Client: My target is a bacterial protein containing a histidine kinase/HSP90-like ATPase domain, and the sequence may cover just one domain. The site lies mostly on its helices.

The target sequence: MINLYNYKNDLDSDGIILSLSGPMSHEMVESIGRAIRFKIGEDGDKSIALKVFSIFVEQVENVINYSVERIPPESSMSFGIIVIGKKDGSFFISGGNKIETIKQEKLEYYLNKLALMDKDELKIYYKERRRADREGDSKGAGIGFIEMARKSSQPLEFSFQKIDDKHSFFTIKITI

The starting 80-residue minibinder: MSEEETRIIIIEEGNIEVEVEVPLSLTDKQVANIVSHLRALAPLLQGFSDEEIKRIIEEFAENYLQRRYPGVRVRVRVRR

Backbone model:
Amino acid sequence: MINLYNYKNDLDSDGIILSLSGPMSHEMVESIGRAIRFKIGEDGDKSIALKVFSIFVEQVENVINYSVERIPPESSMSFGIIVIGKKDGSFFISGGNKIETIKQEKLEYYLNKLALMDKDELKIYYKERRRADREGDSKGAGIGFIEMARKSSQPLEFSFQKIDDKHSFFTIKITI
Amino acid sequence: MSEEETRIIIIEEGNIEVEVEVPLSLTDKQVANIVSHLRALAPLLQGFSDEEIKRIIEEFAENYLQRRYPGVRVRVRVRR
Repeated sequence: MINLYNYKNDLDSDGIILSLSGPMSHEMVESIGRAIRFKIGEDGDKSIALKVFSIFVEQVENVINYSVERIPPESSMSFGIIVIGKKDGSFFISGGNKIETIKQEKLEYYLNKLALMDKDELKIYYKERRRADREGDSKGAGIGFIEMARKSSQPLEFSFQKIDDKHSFFTIKITI
Repeated sequence: MSEEETRIIIIEEGNIEVEVEVPLSLTDKQVANIVSHLRALAPLLQGFSDEEIKRIIEEFAENYLQRRYPGVRVRVRVRR
């Protein structure tokens, strides 16, 4: 039996407001928008609630597109985890999913690059990547990470935990 | 060939009308996802002015919906 008391204490200690583990789908977005308003939008925090929602949508998209835990055929349901919380006065949105280890080095290099950019650099880079994507010059990957980096109050925080020779668990955290 | 065939979907929320032009090439599931995202945004817009609401919805469409579903266009009308 799960010790729910210990689990609740861990969640409270980490400031977690919402936690979603399992299959992710675009259909769940509507219900979570209402939960975000209820938990965050009271007392004039409506701008922050919009930012939380925007980043949540990007995190859902990341799990759907990149998780190797998928239910075939068309991966409308991919498995991962997303948490929304508040700690030390700041809201955060973290997402995580399993990836192939072979893809880790390129992703890590890219995210480190984004983490070093300031807001002006990120804005220019976003515009360049959007234009290239519309012209078919890019693979389209990674534009969501740029958008999340633009909305973050801190450099991107991410990690990779090795599961085995073929898989790593990727986590990315956005603080508002 | 040069411009895709489209259809118009109207989403009404209070005095705000959101007109969504979607390419006919999108599946019913993709269209439902677009509508779901726009409906999810609506509760978060309470307390903003009509001009702010228009800007927020159109920015969301540009930054997310158009990126994911090329050819989708969104216009917001405020009804009196």

How do they meet?

Consultant: Two binder helices cover a hydrophobic patch formed by target V29, I36, L50, F53 and V57. Around it lie target H26 and charged residues, including E30, R37, E58, E61 and R130. Every structure and change in binding here is predicted, and none is measured.

Client: Call the best design so far the parent. What happens to a candidate with the mutations A40V and R68F?

Consultant: A40, on the binder's first helix, rests against target V29, E30 and F53. R68, on its second, hydrogen-bonds to target H26 and forms a salt bridge with E61. The modelled interaction gets much weaker, and no reliable binding arrangement emerges. Crowding by valine or loss of the bridge could be responsible.

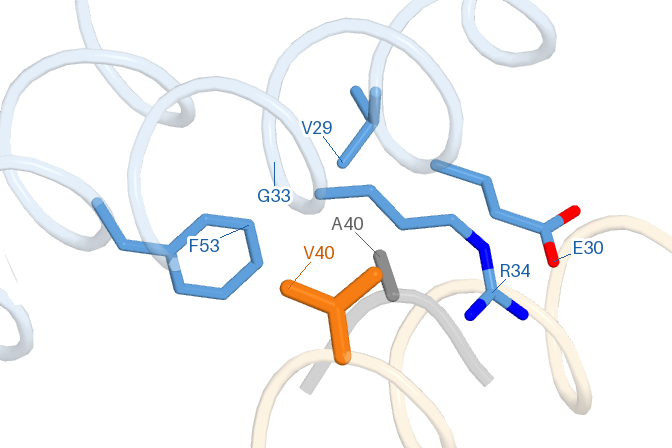
A40V near target V29, E30 and F53, with the old side chain gray, the new one orange and target residues blue. These views use one predicted model apiece and draw its polar contacts as dashes; a bond that most other predictions lack is treated as absent in the text.

Client: What about N33D with Y64F?

Consultant: First-helix N33 hydrogen-bonds to target H26. Second-helix Y64 lies against target V57 and E58 and hydrogen-bonds to E61. The modelled interaction gets stronger, making this the parent. D33 keeps the bond, despite sitting near the like charge of target E27, and F64 contacts target V57, E58 and E61. The tyrosine hydroxyl seems dispensable, though either mutation could supply the gain.

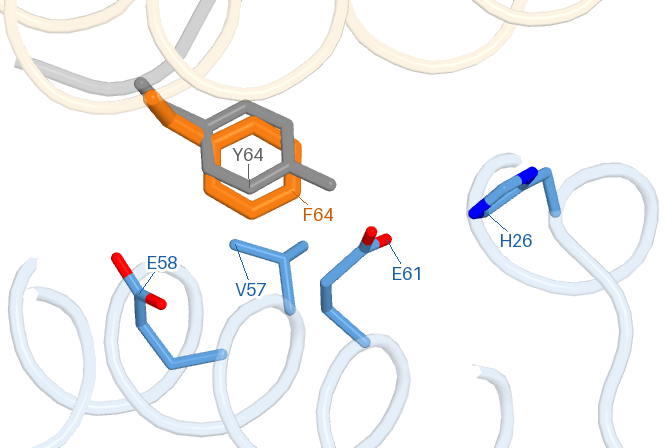
Y64F with target V57, E58 and E61.

Client: And L41K with F64V?

Consultant: First-helix L41 touches target F53, while F64 covers target V57, E58 and E61. This pair greatly weakens the modelled interaction, leaving the binder's placement uncertain. Lysine probably brings charge into a hydrophobic area, and valine may be too short to replace the ring.

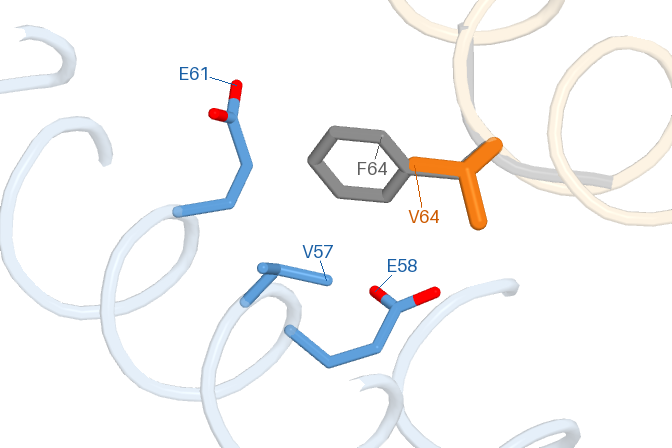
F64V, overlaid on the parent's pose, with target V57, E58 and E61.

Client: How do F48M and R67Q fare?

Consultant: F48, in the loop between the binder's helices, contacts target K46 and L50. Second-helix R67 forms a salt bridge with target E58 and lies against R130 and I143. The modelled interaction is far weaker, with no dependable pose. Glutamine cannot supply that bridge, and methionine may fit less well than the flat ring.

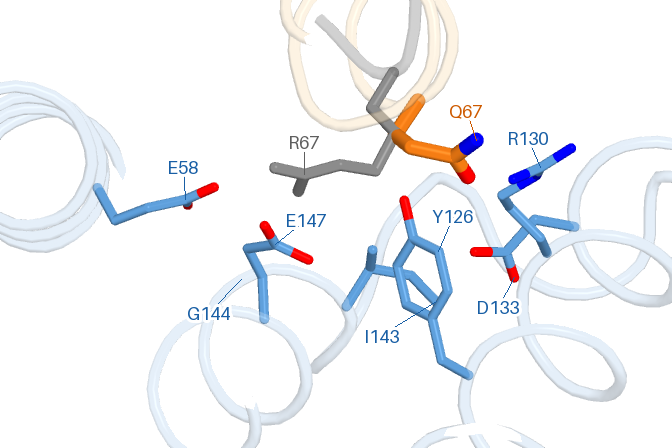
R67Q with target E58, R130 and I143.

Client: Suppose the mutations are Q66M and R67E.

Consultant: Second-helix Q66 only grazes target R130, while R67 pairs with target E58 close to that same positive R130. The modelled interaction weakens. M66 finds no lasting contact, and E67 bridges to target R130 but sits near negative D133. The new pairing apparently fails to make up for the old one.

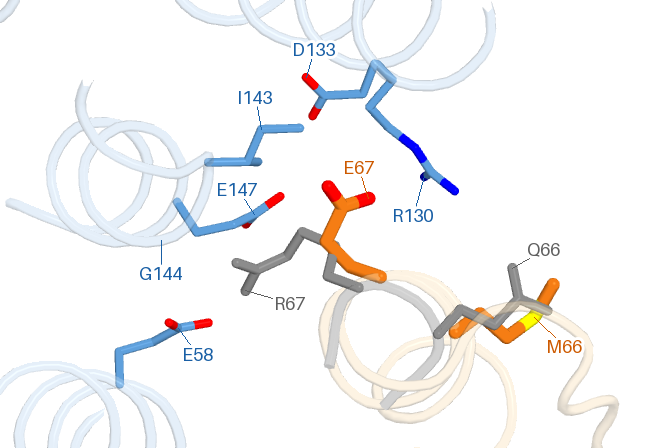
R67E and Q66M with target E58, R130, D133 and I143.

Client: What do P43I and Y69W do?

Consultant: First-helix P43 sits against target R34 and R37, and loop residue Y69 brushes target H26. They strengthen the modelled interaction, and both carry forward. I43 keeps proline's partners, while W69 settles against target H26. Binder S36 gains hydrogen bonds to the target backbone, and binder R39 a salt bridge to target E30, although binder D33 and Q46 lose hydrogen bonds. Removing proline may regularize the helix, and the larger ring may add packing.

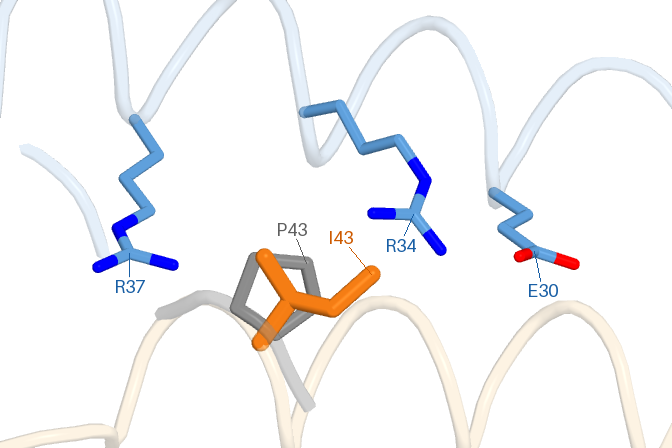
P43I with target E30, R34 and R37.

Client: How about R39Q and R67K?

Consultant: First-helix R39 has a salt bridge to target E30, and R67 has one to target E58. The modelled interaction becomes much weaker. Q39 still touches target E30 and K67 touches target I143, but both bridges disappear. Since lysine keeps the charge, arginine's reach or shape probably matters at 67.

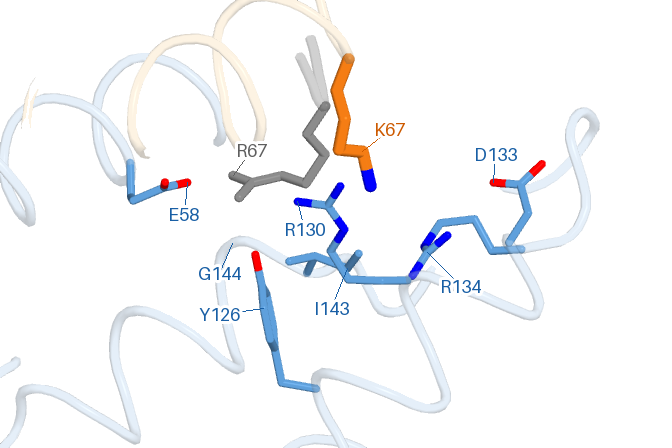
R67K with target E58, R130 and I143.

Client: And a candidate with L45A and R68Y?

Consultant: First-helix L45 contacts target L50, and R68 pairs with target E61. Here the modelled interaction grows stronger, giving a new parent. A45 has no consistent target contact, while Y68 lies against target E61 and hydrogen-bonds to E58. Binder E13 also gains a salt bridge to target R34, and binder D33 regains its bond to target H26. A ring with a polar tip may suit this acidic edge, though the two mutations' effects cannot be separated.

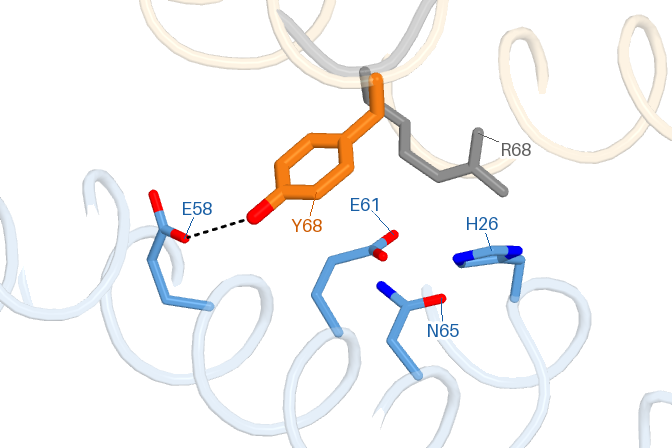
R68Y with target H26, E58, E61 and N65.

Client: What comes of D33S with A40K?

Consultant: D33 bonds to target H26, and A40 nestles against target V29 and F53. The result is a much weaker modelled interaction, with no trustworthy placement. A long, charged lysine probably cannot fit where alanine sits, and serine may lose aspartate's bond.

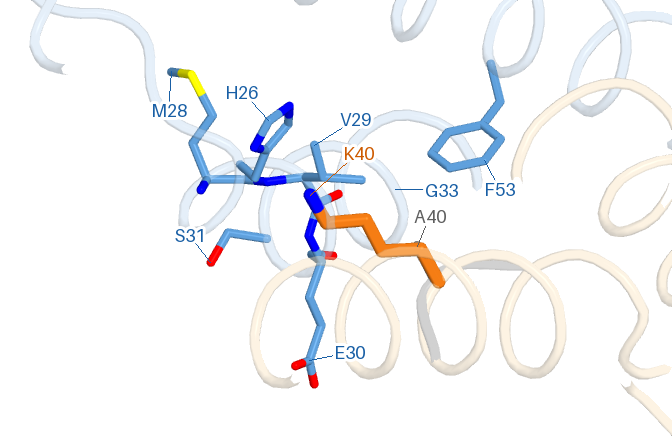
A40K, overlaid on the parent's pose, with target V29, E30, G33 and F53.

Client: What about E13Y and F60L?

Consultant: E13, on the binder's first strand, pairs with target R34. Second-helix F60 rests on target F53 and V57. The modelled interaction gets weaker. Y13 only skims target R34, and L60 hardly reaches target F53, suggesting a cost in charge pairing, hydrophobic coverage or both.

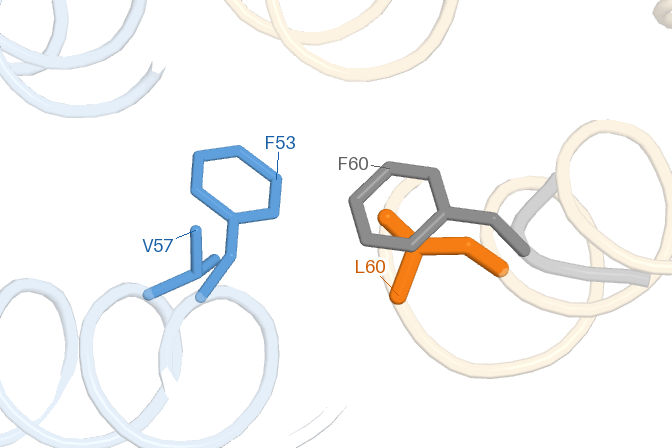
F60L with target F53 and V57.

Client: And R67K together with Y68R?

Consultant: Both old residues engage target E58, R67 by a salt bridge and Y68 by a hydrogen bond. The modelled interaction weakens sharply. R68 bonds to target H26 and bridges to E61, but K67 merely grazes target D133, I143 and G144. Neither now holds target E58, a likely reason for the decline.

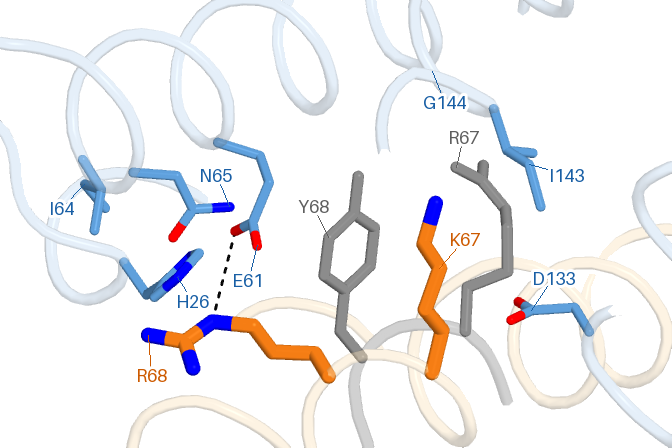
R67K and Y68R with target H26, E61, D133, I143 and G144.

Client: How does a candidate with I56Y and F60W compare?

Consultant: Second-helix I56 touches target L50, and F60 spans target F53 and V57. Its modelled interaction is weaker than the parent's. Y56 still meets target L50, while W60 keeps target V57 but loses F53. The bigger rings may simply match this surface less closely.

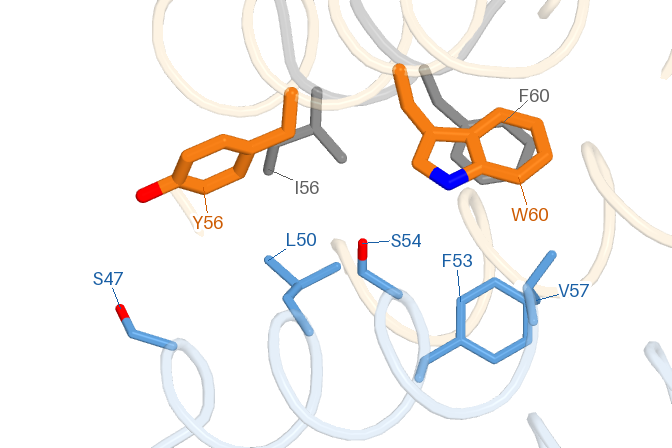
F60W and I56Y with target L50, F53 and V57.

Client: What happens with S36P and A40Y?

Consultant: First-helix S36 hydrogen-bonds to the backbone of target H26 and E30, and A40 meets target V29 and F53. The modelled interaction comes out far weaker. P36 loses those bonds. Y40 reaches target E30, G33, R34 and F53, even bonding to the G33 backbone, but binder I43 and Q46 lose their backbone bonds to target R37. Tyrosine may wedge the helix away, and proline may distort it.

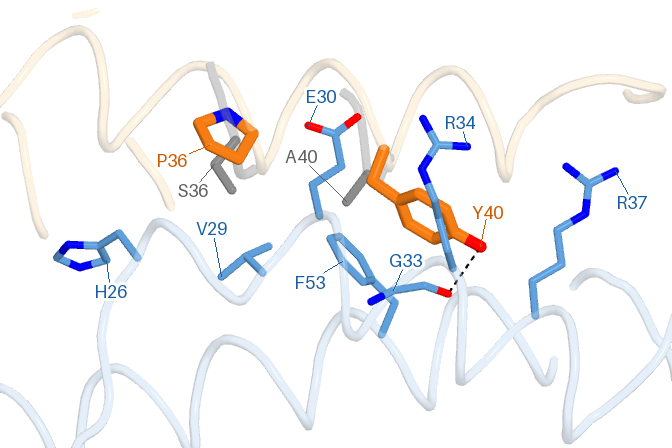
A40Y and S36P with target H26, V29, E30, G33, R34 and F53.

Client: And L41T with I56T?

Consultant: L41 lies against target F53, and I56 against target L50. These mutations weaken the modelled interaction. T56 keeps its partner, but T41 makes only glancing contact, and binder F60 loses target V57. Small, polar threonines probably cover the hydrophobic patch less well.

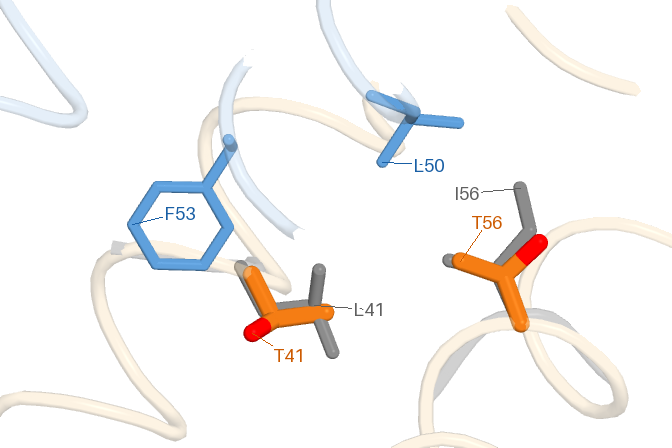
L41T and I56T with target L50 and F53.

Client: What do F48V and R67M give?

Consultant: F48 contacts target K46 and L50, while R67 engages target E58, R130 and I143. They give a much weaker modelled interaction. V48 retains only target K46, and M67 only target I143. Methionine has length without charge, so the missing bridge is a plausible cause, alongside reduced loop packing.

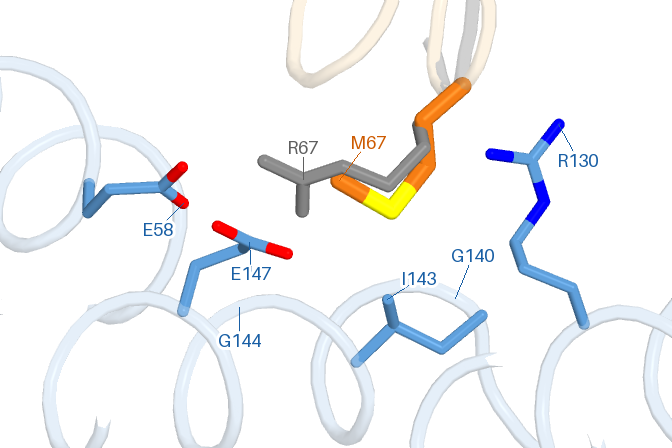
R67M with target E58, R130 and I143.

Client: How about I43L and Y68A?

Consultant: I43 rests on target R34 and R37, and Y68 engages target E58 and E61. The modelled interaction loses strength. L43 preserves isoleucine's contacts, whereas A68 loses the bond to target E58 and scarcely reaches E61. That points toward the missing tyrosine, without isolating it.

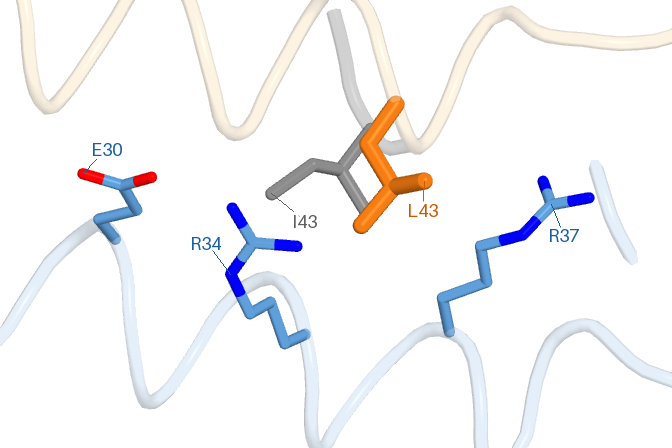
I43L with target E30, R34 and R37.

Client: Suppose D33N comes with Y68N.

Consultant: D33 hydrogen-bonds to target H26, and Y68 to target E58. A weaker modelled interaction results. N33 touches target H26 without the bond, and N68 only brushes target E61. Asparagine is probably too short to stand in for tyrosine, though the change at 33 may contribute.

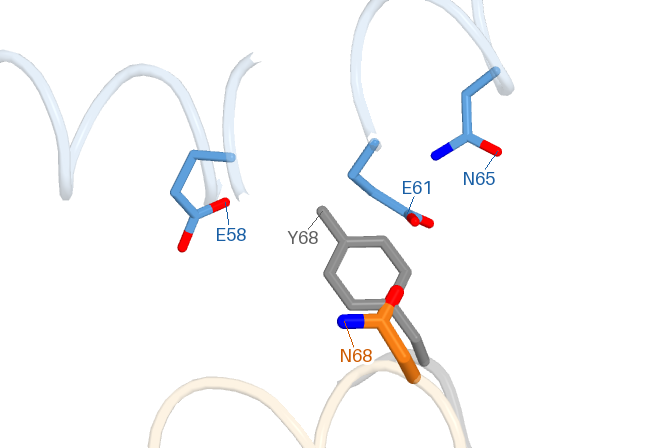
Y68N with target E58, E61 and N65.

Client: What about A40L and F64Y?

Consultant: A40 sits against target V29 and F53, and F64 against target V57, E58 and E61. The modelled interaction gets much weaker, and no pose is reliable enough to show contacts. Since the starting design accommodates Y64, crowding by leucine at 40 is the likelier cause.

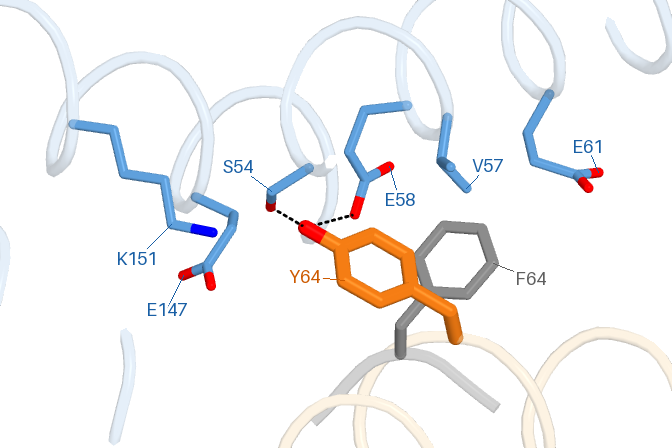
F64Y with target V57, E58 and E61.

Client: Which design is best overall?

Consultant: The one carrying N33D, P43I, L45A, Y64F, R68Y and Y69W. Its modelled interaction is much stronger than the starting design's, and its interface is predicted with confidence.

Its sequence: MSEEETRIIIIEEGNIEVEVEVPLSLTDKQVADIVSHLRALAILAQGFSDEEIKRIIEEFAENFLQRYWPGVRVRVRVRR

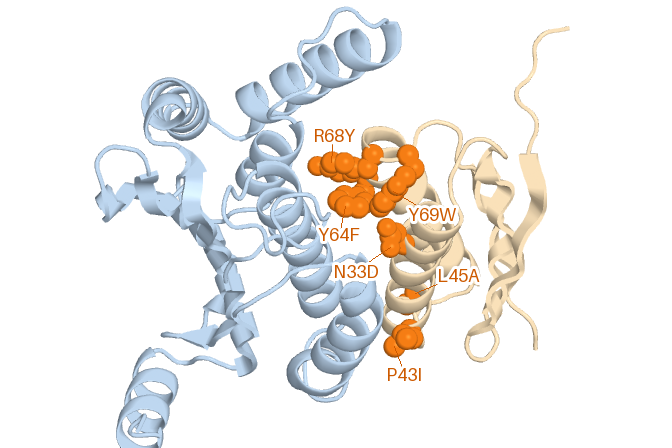
The final complex, with the target pale blue, the binder pale orange and side chains that differ from the start as orange spheres.

Client: So what does this target want from a binder?

Consultant: The mutations come in pairs, so preferences at single positions are inferences. The predictions favor a closely fitted hydrophobic center: binder L41, L44, F48, I56, F60 and F64 over the patch around target L50, F53 and V57, with a small alanine at binder position 40.

At the rim, they favor arginine at binder position 67 and tyrosine at 68, both reaching target E58. The favored design also sets D33 and W69 against target H26, S36 against the target backbone and I43 against target R34 and R37. Salt bridges run from binder E13 and R39 to target R34 and E30, respectively.

The predictions argue against enlarging binder A40 or replacing R67, even with lysine. They also disfavor polar or charged residues at 41, smaller side chains at 48, 64 or 68, leucine or tryptophan at 60, and proline at 36.